A tyrosine on a helix of the target, an Impact N-terminal domain-containing protein from the Parcubacteria group, marked one side of the site studied here. Two lysines lay further along that helix, while a second helix began in a glycine-rich turn and carried an arginine. The binder was a three-helix miniprotein of 65 residues.

Target sequence: MNIIKNEKSSQVEAKHSKFLGFAFYVDKSEQVKAILESFEAKYQGAKHIVYAYRFLEGGVLREKFDNDKEPVGSAGQPILYLLQKKEVMNCLIVVVRYFGGTLLGTGGLVRAYTAAAQGTLEENL

Starting binder sequence: QELSLEEITLQYLQQMKEADKAGDGEAFEYAFKKLFEALEQDPEFDFDEDFDWVLDMIEDFLDNQ

All structures and effects on binding were inferred by computation, not observed experimentally.

Initially, binder helix 2 lay against target Tyr81, and helix 3 ran past target Arg111 to the glycine-rich turn. Each variant was made from, and compared with, the best design so far, termed the parent sequence.

Given D20Q+G25V+D52R+E59Q, the model expected greatly diminished binding. In the parent sequence, Asp20 hydrogen-bonded to target Thr106, Gly25 grazed Val72, Asp52 formed a salt bridge with Arg111, and Glu59 rested on Gly107 and Gly108. The variant could not be placed reliably. An arginine facing target Arg111 plausibly turned attraction into repulsion, although that change was not isolated.

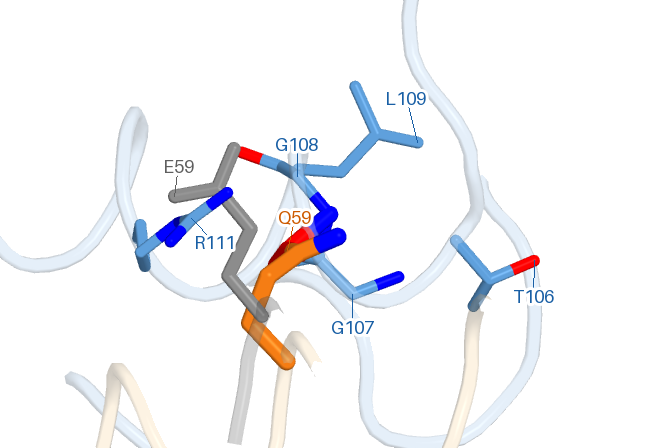
E59Q beside target Gly107, Gly108 and Arg111, with the old side chain in gray, the new one in orange and target residues in blue. Here and below, any dashes link polar atoms that lie close in one sampled model; the text follows the consensus of the predictions, so the two can differ.

With E2M, predicted binding was essentially unaffected. Binder position 2 lay in a loop, where neither glutamate nor methionine kept contact with the target. The parent sequence was retained.

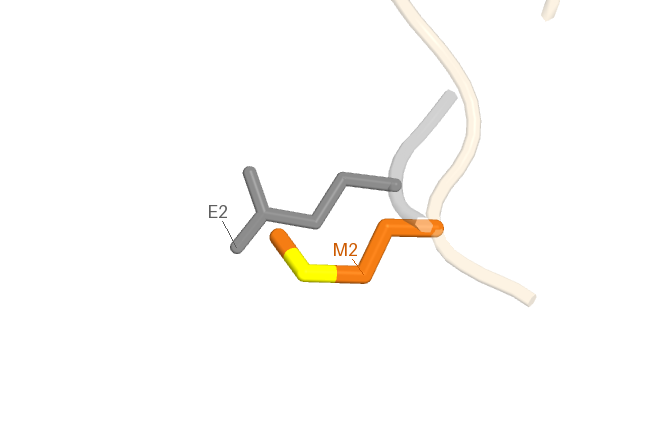
E2M, with no target residue near enough to be drawn.

The modelled interaction of the K33N+F51H+E59A+L62V variant lost strength against the parent sequence. Binder Lys33 had leaned on target Tyr81, Phe51 on Leu82 and Thr114, and both Glu59 and Leu62 on the glycine-rich turn. No dependable arrangement emerged, but every replacement was smaller, so reduced packing was a possible cause.

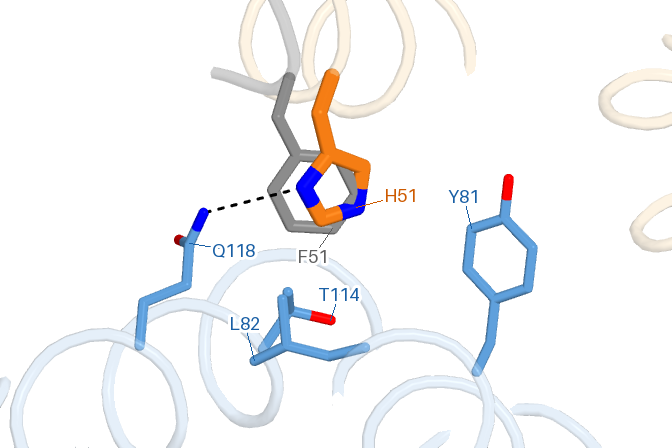
F51H among target Tyr81, Leu82, Thr114 and Gln118.

For E18K+F51H+E59A+L62V, diminished binding was expected. Binder His51 hydrogen-bonded to target Gln118 but gave up the phenylalanine's packing against Leu82 and Thr114. Ala59 still met target Gly107, Val62 only brushed it, and position 18 stayed out of contact. Elsewhere, binder Glu40 and Asp52 gained hydrogen bonds to target Tyr81 and Gln118, respectively, and binder Lys33 left Tyr81. The new polar contacts apparently did not repay the lost nonpolar packing.

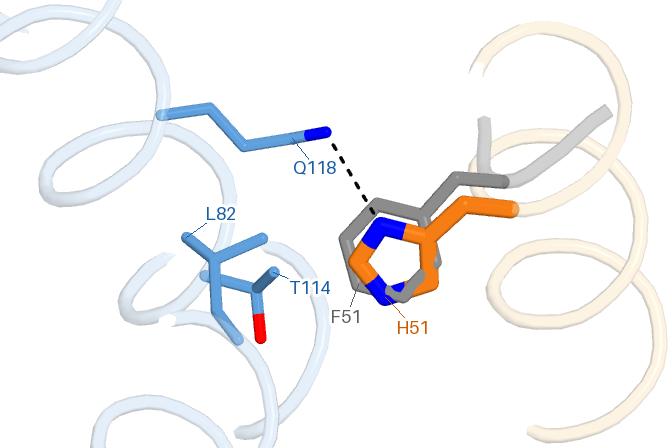
F51H with target Leu82, Thr114 and Gln118.

In the case of D56W, computed binding stayed about the same. The helix 3 aspartate had formed a salt bridge with target Arg111; tryptophan lay against the arginine instead, and binder Glu59 took up a salt bridge with it. These effects may have offset one another, and the change was not kept.

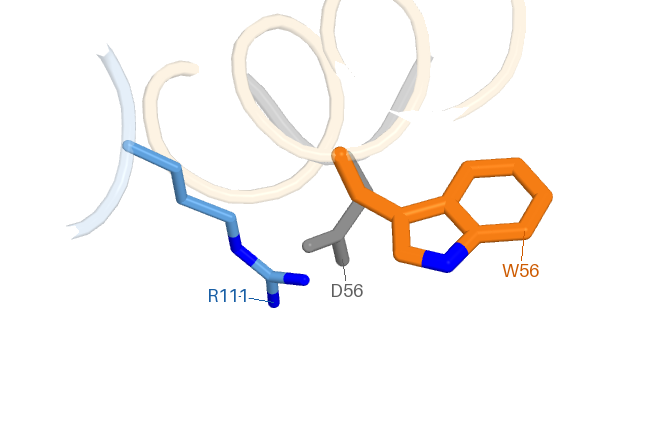
D56W next to target Arg111.

The interaction made by the D63T variant was predicted to lose much of its strength. Asp63, near the end of binder helix 3, had touched target Gly105 and Gly107 and hydrogen-bonded to the backbone of Gly107 and Gly108. The first turn of a helix exposes amide groups and a partial positive charge, which suit a carboxylate. Threonine, neutral and shorter in reach, probably could not cap it, though no trustworthy complex was obtained.

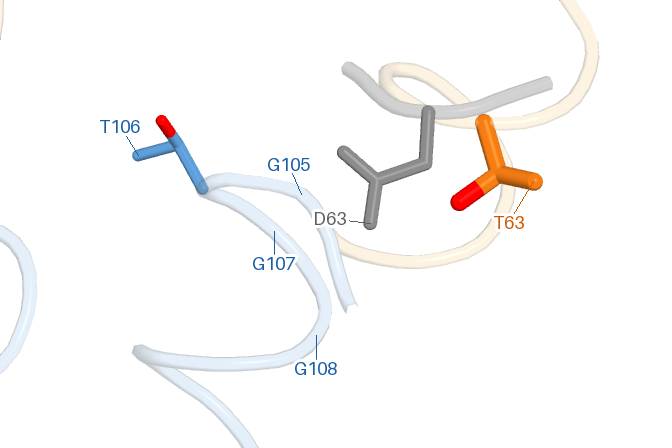
D63T at target Gly105, Thr106, Gly107 and Gly108.

Given D48E+L62A, the model anticipated weaker binding. Binder Asp48 had paired with target Lys86, and Leu62 had covered Gly107. Glutamate kept the charge on a longer arm, whereas alanine removed most of a nonpolar side chain. With the variant's position uncertain, the loss could not be assigned to either.

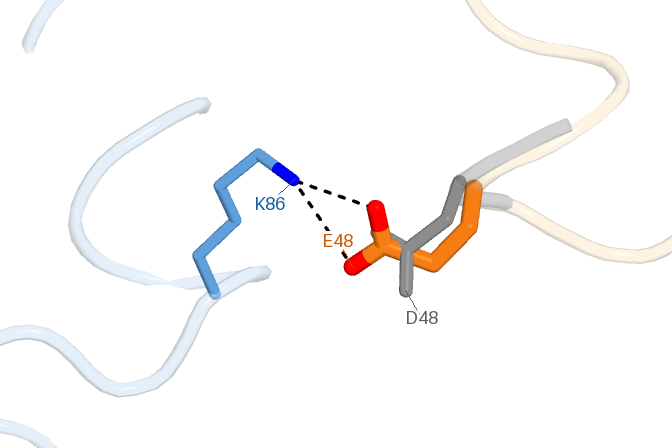
D48E near target Lys86.

With D24P+E29V+E40K+D48E, predicted binding suffered severely. Binder loop residue Asp24 had skimmed target Val72, Glu29 had rested on Gln77, and Glu40 and Asp48 had formed salt bridges with Lys85 and Lys86. No reliable complex resulted. Repulsion between the new lysine and target Lys85 was one likely contributor, and proline may also have strained the loop.

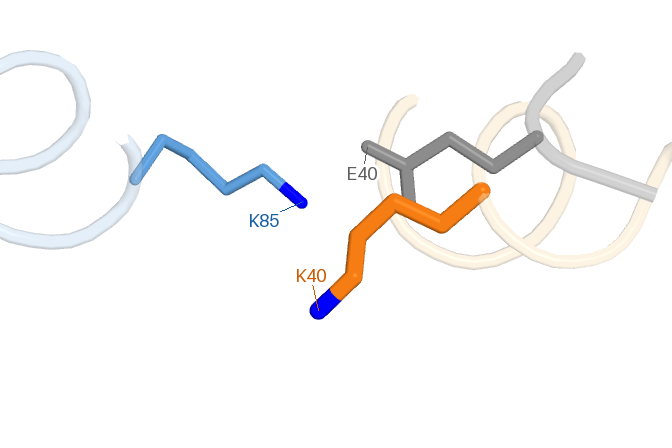
E40K and target Lys85, with the variant superimposed on the earlier design's pose.

The computed interaction of the D63H variant fell far below that of the parent sequence. Histidine replaced the carboxylate that had bound the backbone of target Gly107 and Gly108, and the binder had no well-defined placement. Since a small hydroxyl side chain and a larger ring both fared badly, this turn appeared to favor the charge and compact shape of aspartate.

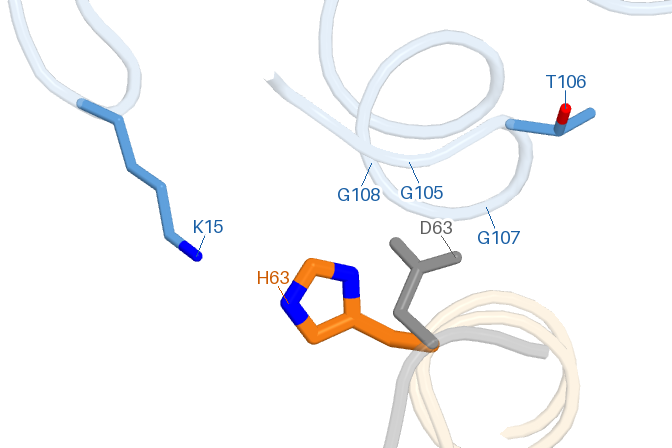
D63H with target Lys15 and Gly105 through Gly108.

For F32V+K33M+F36Y+L55Y, the model expected sharply reduced binding. Binder Phe32, Lys33 and Phe36 had gathered around target Tyr81, with Phe32 also on Pro78, while Leu55 had sat against Arg111 and Thr114. Valine may have left a gap and the tyrosine at 55 may have crowded its site, but the new contacts were too uncertain to tell.

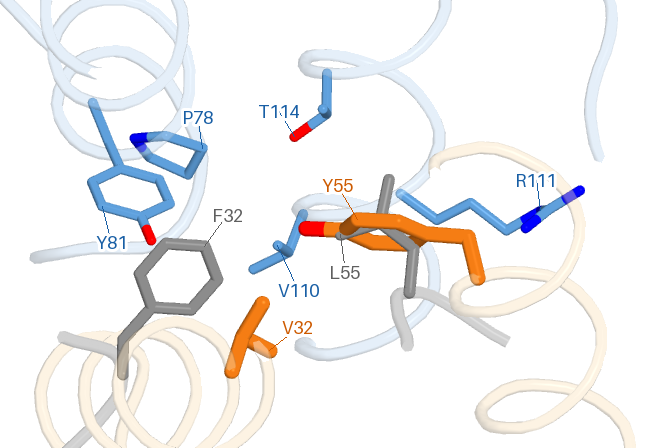
L55Y and F32V with target Pro78, Tyr81, Val110, Arg111 and Thr114.

As for D20E+F32L+D52A+L55I, modelled binding suffered. Alanine could not preserve the salt bridge from binder Asp52 to target Arg111. The other changes reshaped side chains that had met target Thr106 (from binder position 20), Pro78 and Tyr81 (from 32), and Arg111 and Thr114 (from 55). Several misfits may have accumulated, although no clear binding mode was available to confirm this.

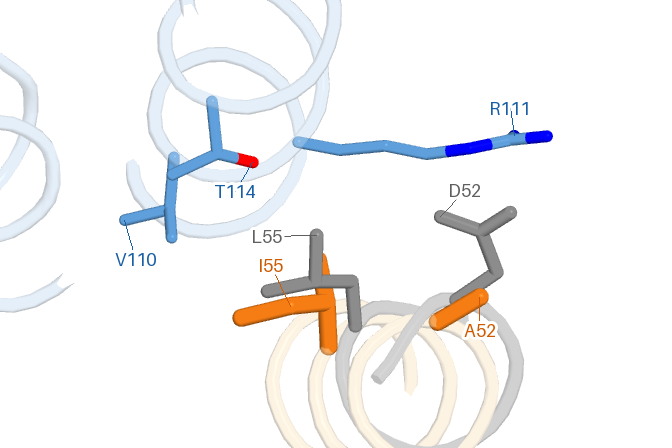
L55I and D52A opposite target Val110, Arg111 and Thr114.

The interaction of the F47W+L55D variant weakened greatly in the prediction. Binder Phe47 had nestled among target Tyr81, Leu82 and Lys85, and Leu55 against Arg111 and Thr114. The variant found no convincing placement. Burying an aspartate can be costly even near an arginine, and tryptophan may have been too bulky; either could have accounted for the result.

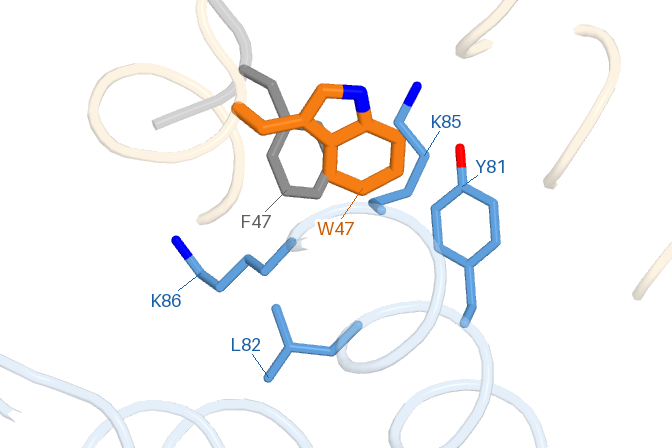
F47W with target Tyr81, Leu82, Lys85 and Lys86, the variant overlaid on the earlier design's pose.

Given F32Y, the model expected improved binding. The helix 2 ring kept its contacts with target Pro78 and Tyr81 and now also reached Val110, while binder Glu59 gained a salt bridge with target Arg111. Tyrosine preserved the aromatic face and added a little length, which probably helped it span the two target helices. This variant became the parent sequence.

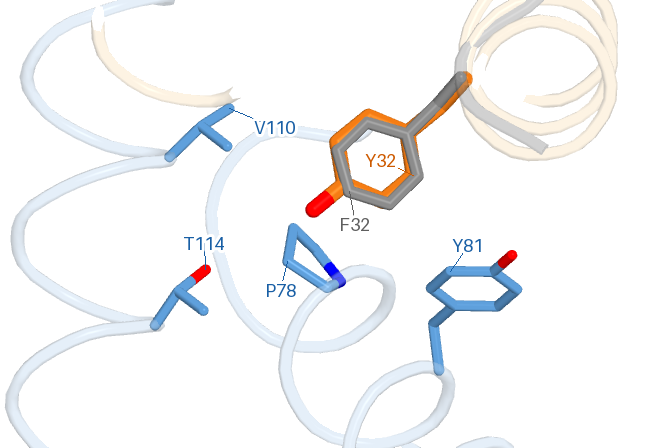
F32Y amid target Pro78, Tyr81, Val110 and Thr114.

With E2M+D52N+I58M+E59A, predicted binding improved. Binder Asp52, which by then had no persistent contact, gave way to an asparagine that touched target Arg111 and hydrogen-bonded to Gln118. Met58 reached target Val110, as the shorter, branched isoleucine had not. Ala59 stayed on target Gly107 but lost Gly108 and the Arg111 salt bridge, and binder Phe47 left target Leu82. Met2 made no lasting contact and had been neutral alone, so the helix 3 changes together seemed the likelier source of the gain. All four changes were carried forward.

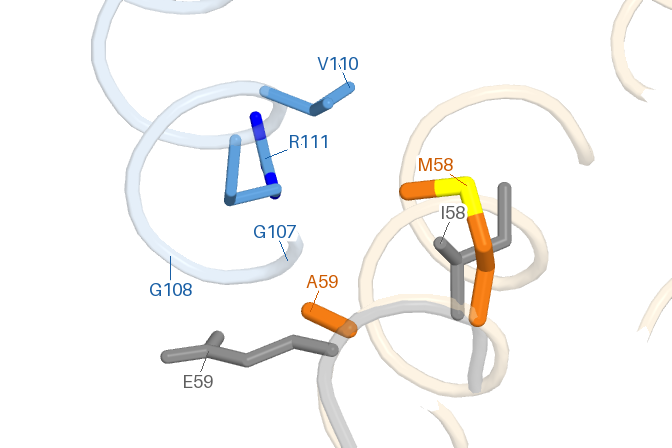
E59A and I58M with target Gly107, Gly108, Val110 and Arg111.

The modelled interaction of the E40W variant lost strength against the parent sequence. Tryptophan in helix 2 lay along target Lys85 but could not replace the glutamate's salt bridge. Added packing of binder Phe47 against target Leu82 and Lys86 did not compensate, suggesting that charge mattered more than bulk at position 40.

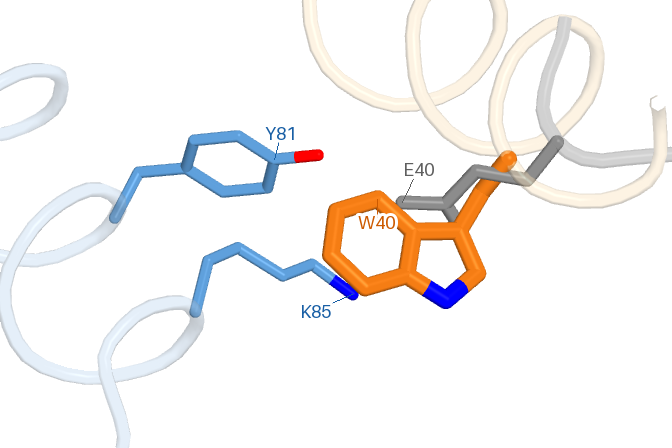
E40W beside target Tyr81 and Lys85.

For L5K+L62V, stronger binding was expected. Binder position 5, in helix 1, had no stable target contact before or after, and Val62 met target Gly107 as leucine had. Binder Glu29 gained contact with target Gly73 and Ala59 with Arg111, while Asp20 lost its packing against Thr106, Lys33 against Tyr81, and Phe51 against Leu82. These shifts did not clearly explain the gain. Both changes entered the parent sequence, which showed that L62V could be accommodated despite its earlier presence in poorer combinations.

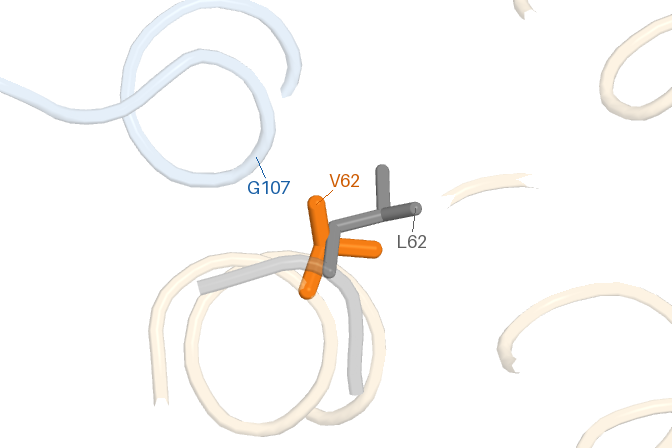
L62V next to target Gly107.

In the case of F47I, computed binding suffered heavily. The phenylalanine in binder helix 3 had pressed against target Lys85, which isoleucine scarcely reached. Binder Phe51 and Ala59 regained contact with target Leu82 and Gly107, respectively, and Glu29 lost Gly73. Hydrophobicity alone thus seemed insufficient; the ring's reach and flat face probably suited the lysine's aliphatic stem.

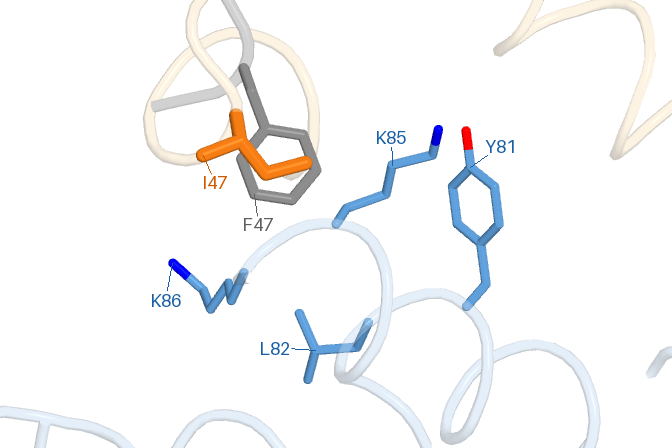
F47I among target Tyr81, Leu82, Lys85 and Lys86.

The interaction made by the E29D+K33E+F47P+N52E variant was predicted to be far weaker than that of the parent sequence. Binder Glu29 had lain against target Val72, Gly73 and Gln77, Lys33 had grazed Gln77, Phe47 had covered Lys85, and Asn52 had hydrogen-bonded to Gln118. The new contacts could not be established. Proline removed the ring at 47 and may have disturbed helix 3, though the other changes could also have contributed.

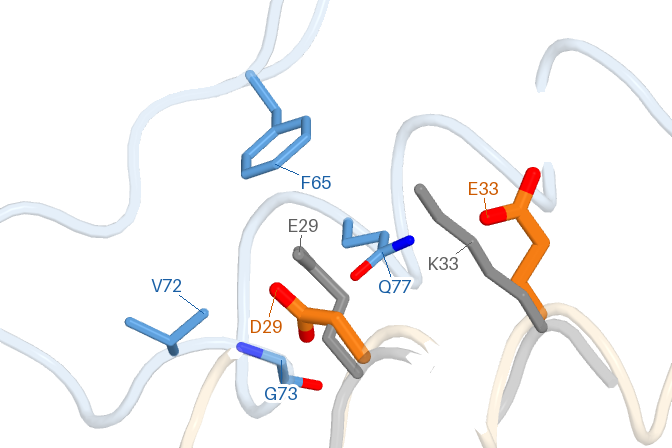
E29D and K33E near target Phe65, Val72, Gly73 and Gln77.

Given F28V+F47V+N52D+D56E, the model expected much poorer binding. Binder Phe28 had spanned target Gly73, Thr106 and Val110, and Phe47 had met Lys85; Asn52 and Asp56 had made polar contacts with target Gln118 and Arg111. No credible complex was produced. Exchanging two rings for short valines plausibly removed important packing, in line with F47I, but the individual effects were not separated.

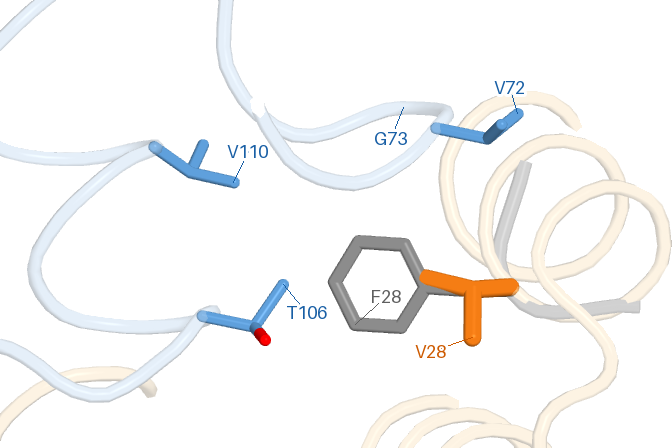
F28V with target Val72, Gly73, Thr106 and Val110, the variant superimposed on the earlier design's pose.

The best design overall carried E2M+L5K+F32Y+D52N+I58M+E59A+L62V. It was predicted to bind far better than the starting design, and its interface was modelled with confidence.

Final binder sequence: QMLSKEEITLQYLQQMKEADKAGDGEAFEYAYKKLFEALEQDPEFDFDEDFNWVLDMMADFVDNQ

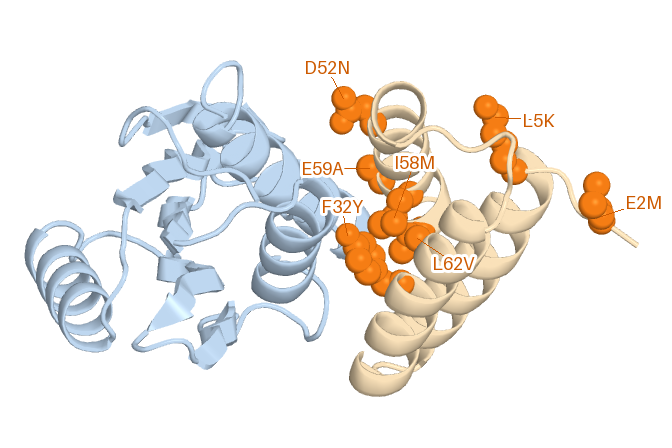
The whole final complex, with the target in pale blue, the binder in pale orange and side chains that differ from the start as orange spheres.

Taken together, the predictions favored a nonpolar core with acidic residues around it. Single changes gave the clearest evidence, supporting binder Asp63 against the backbone of target Thr106 to Gly108, Tyr32 across target Pro78, Tyr81 and Val110, and both the ring of Phe47 and the charge of Glu40 at target Lys85.

Support for the remaining positions came from modelled contacts and combined changes. Binder Phe28, Phe36, Phe51, Leu55 and Met58 supplied large nonpolar side chains over the surface around target Tyr81, Val110 and Thr114, with binder Glu29 resting on target Val72, Gly73 and Gln77. Binder Asp20 and Asn52 provided hydrogen bonds to target Thr106 and Gln118, and small side chains sufficed at 59 and 62. Binder Asp56 paired with target Arg111, although tryptophan was tolerated there while Glu59 could take over the salt bridge.

The predictions disfavored replacing the aspartate at binder position 63, removing the charge at 40, or substituting a short, branched side chain at 47. With less certainty, they also argued against shrinking the other core aromatics, putting a charge or a bulky ring at 55, and facing target Lys85 or Arg111 with a positive residue.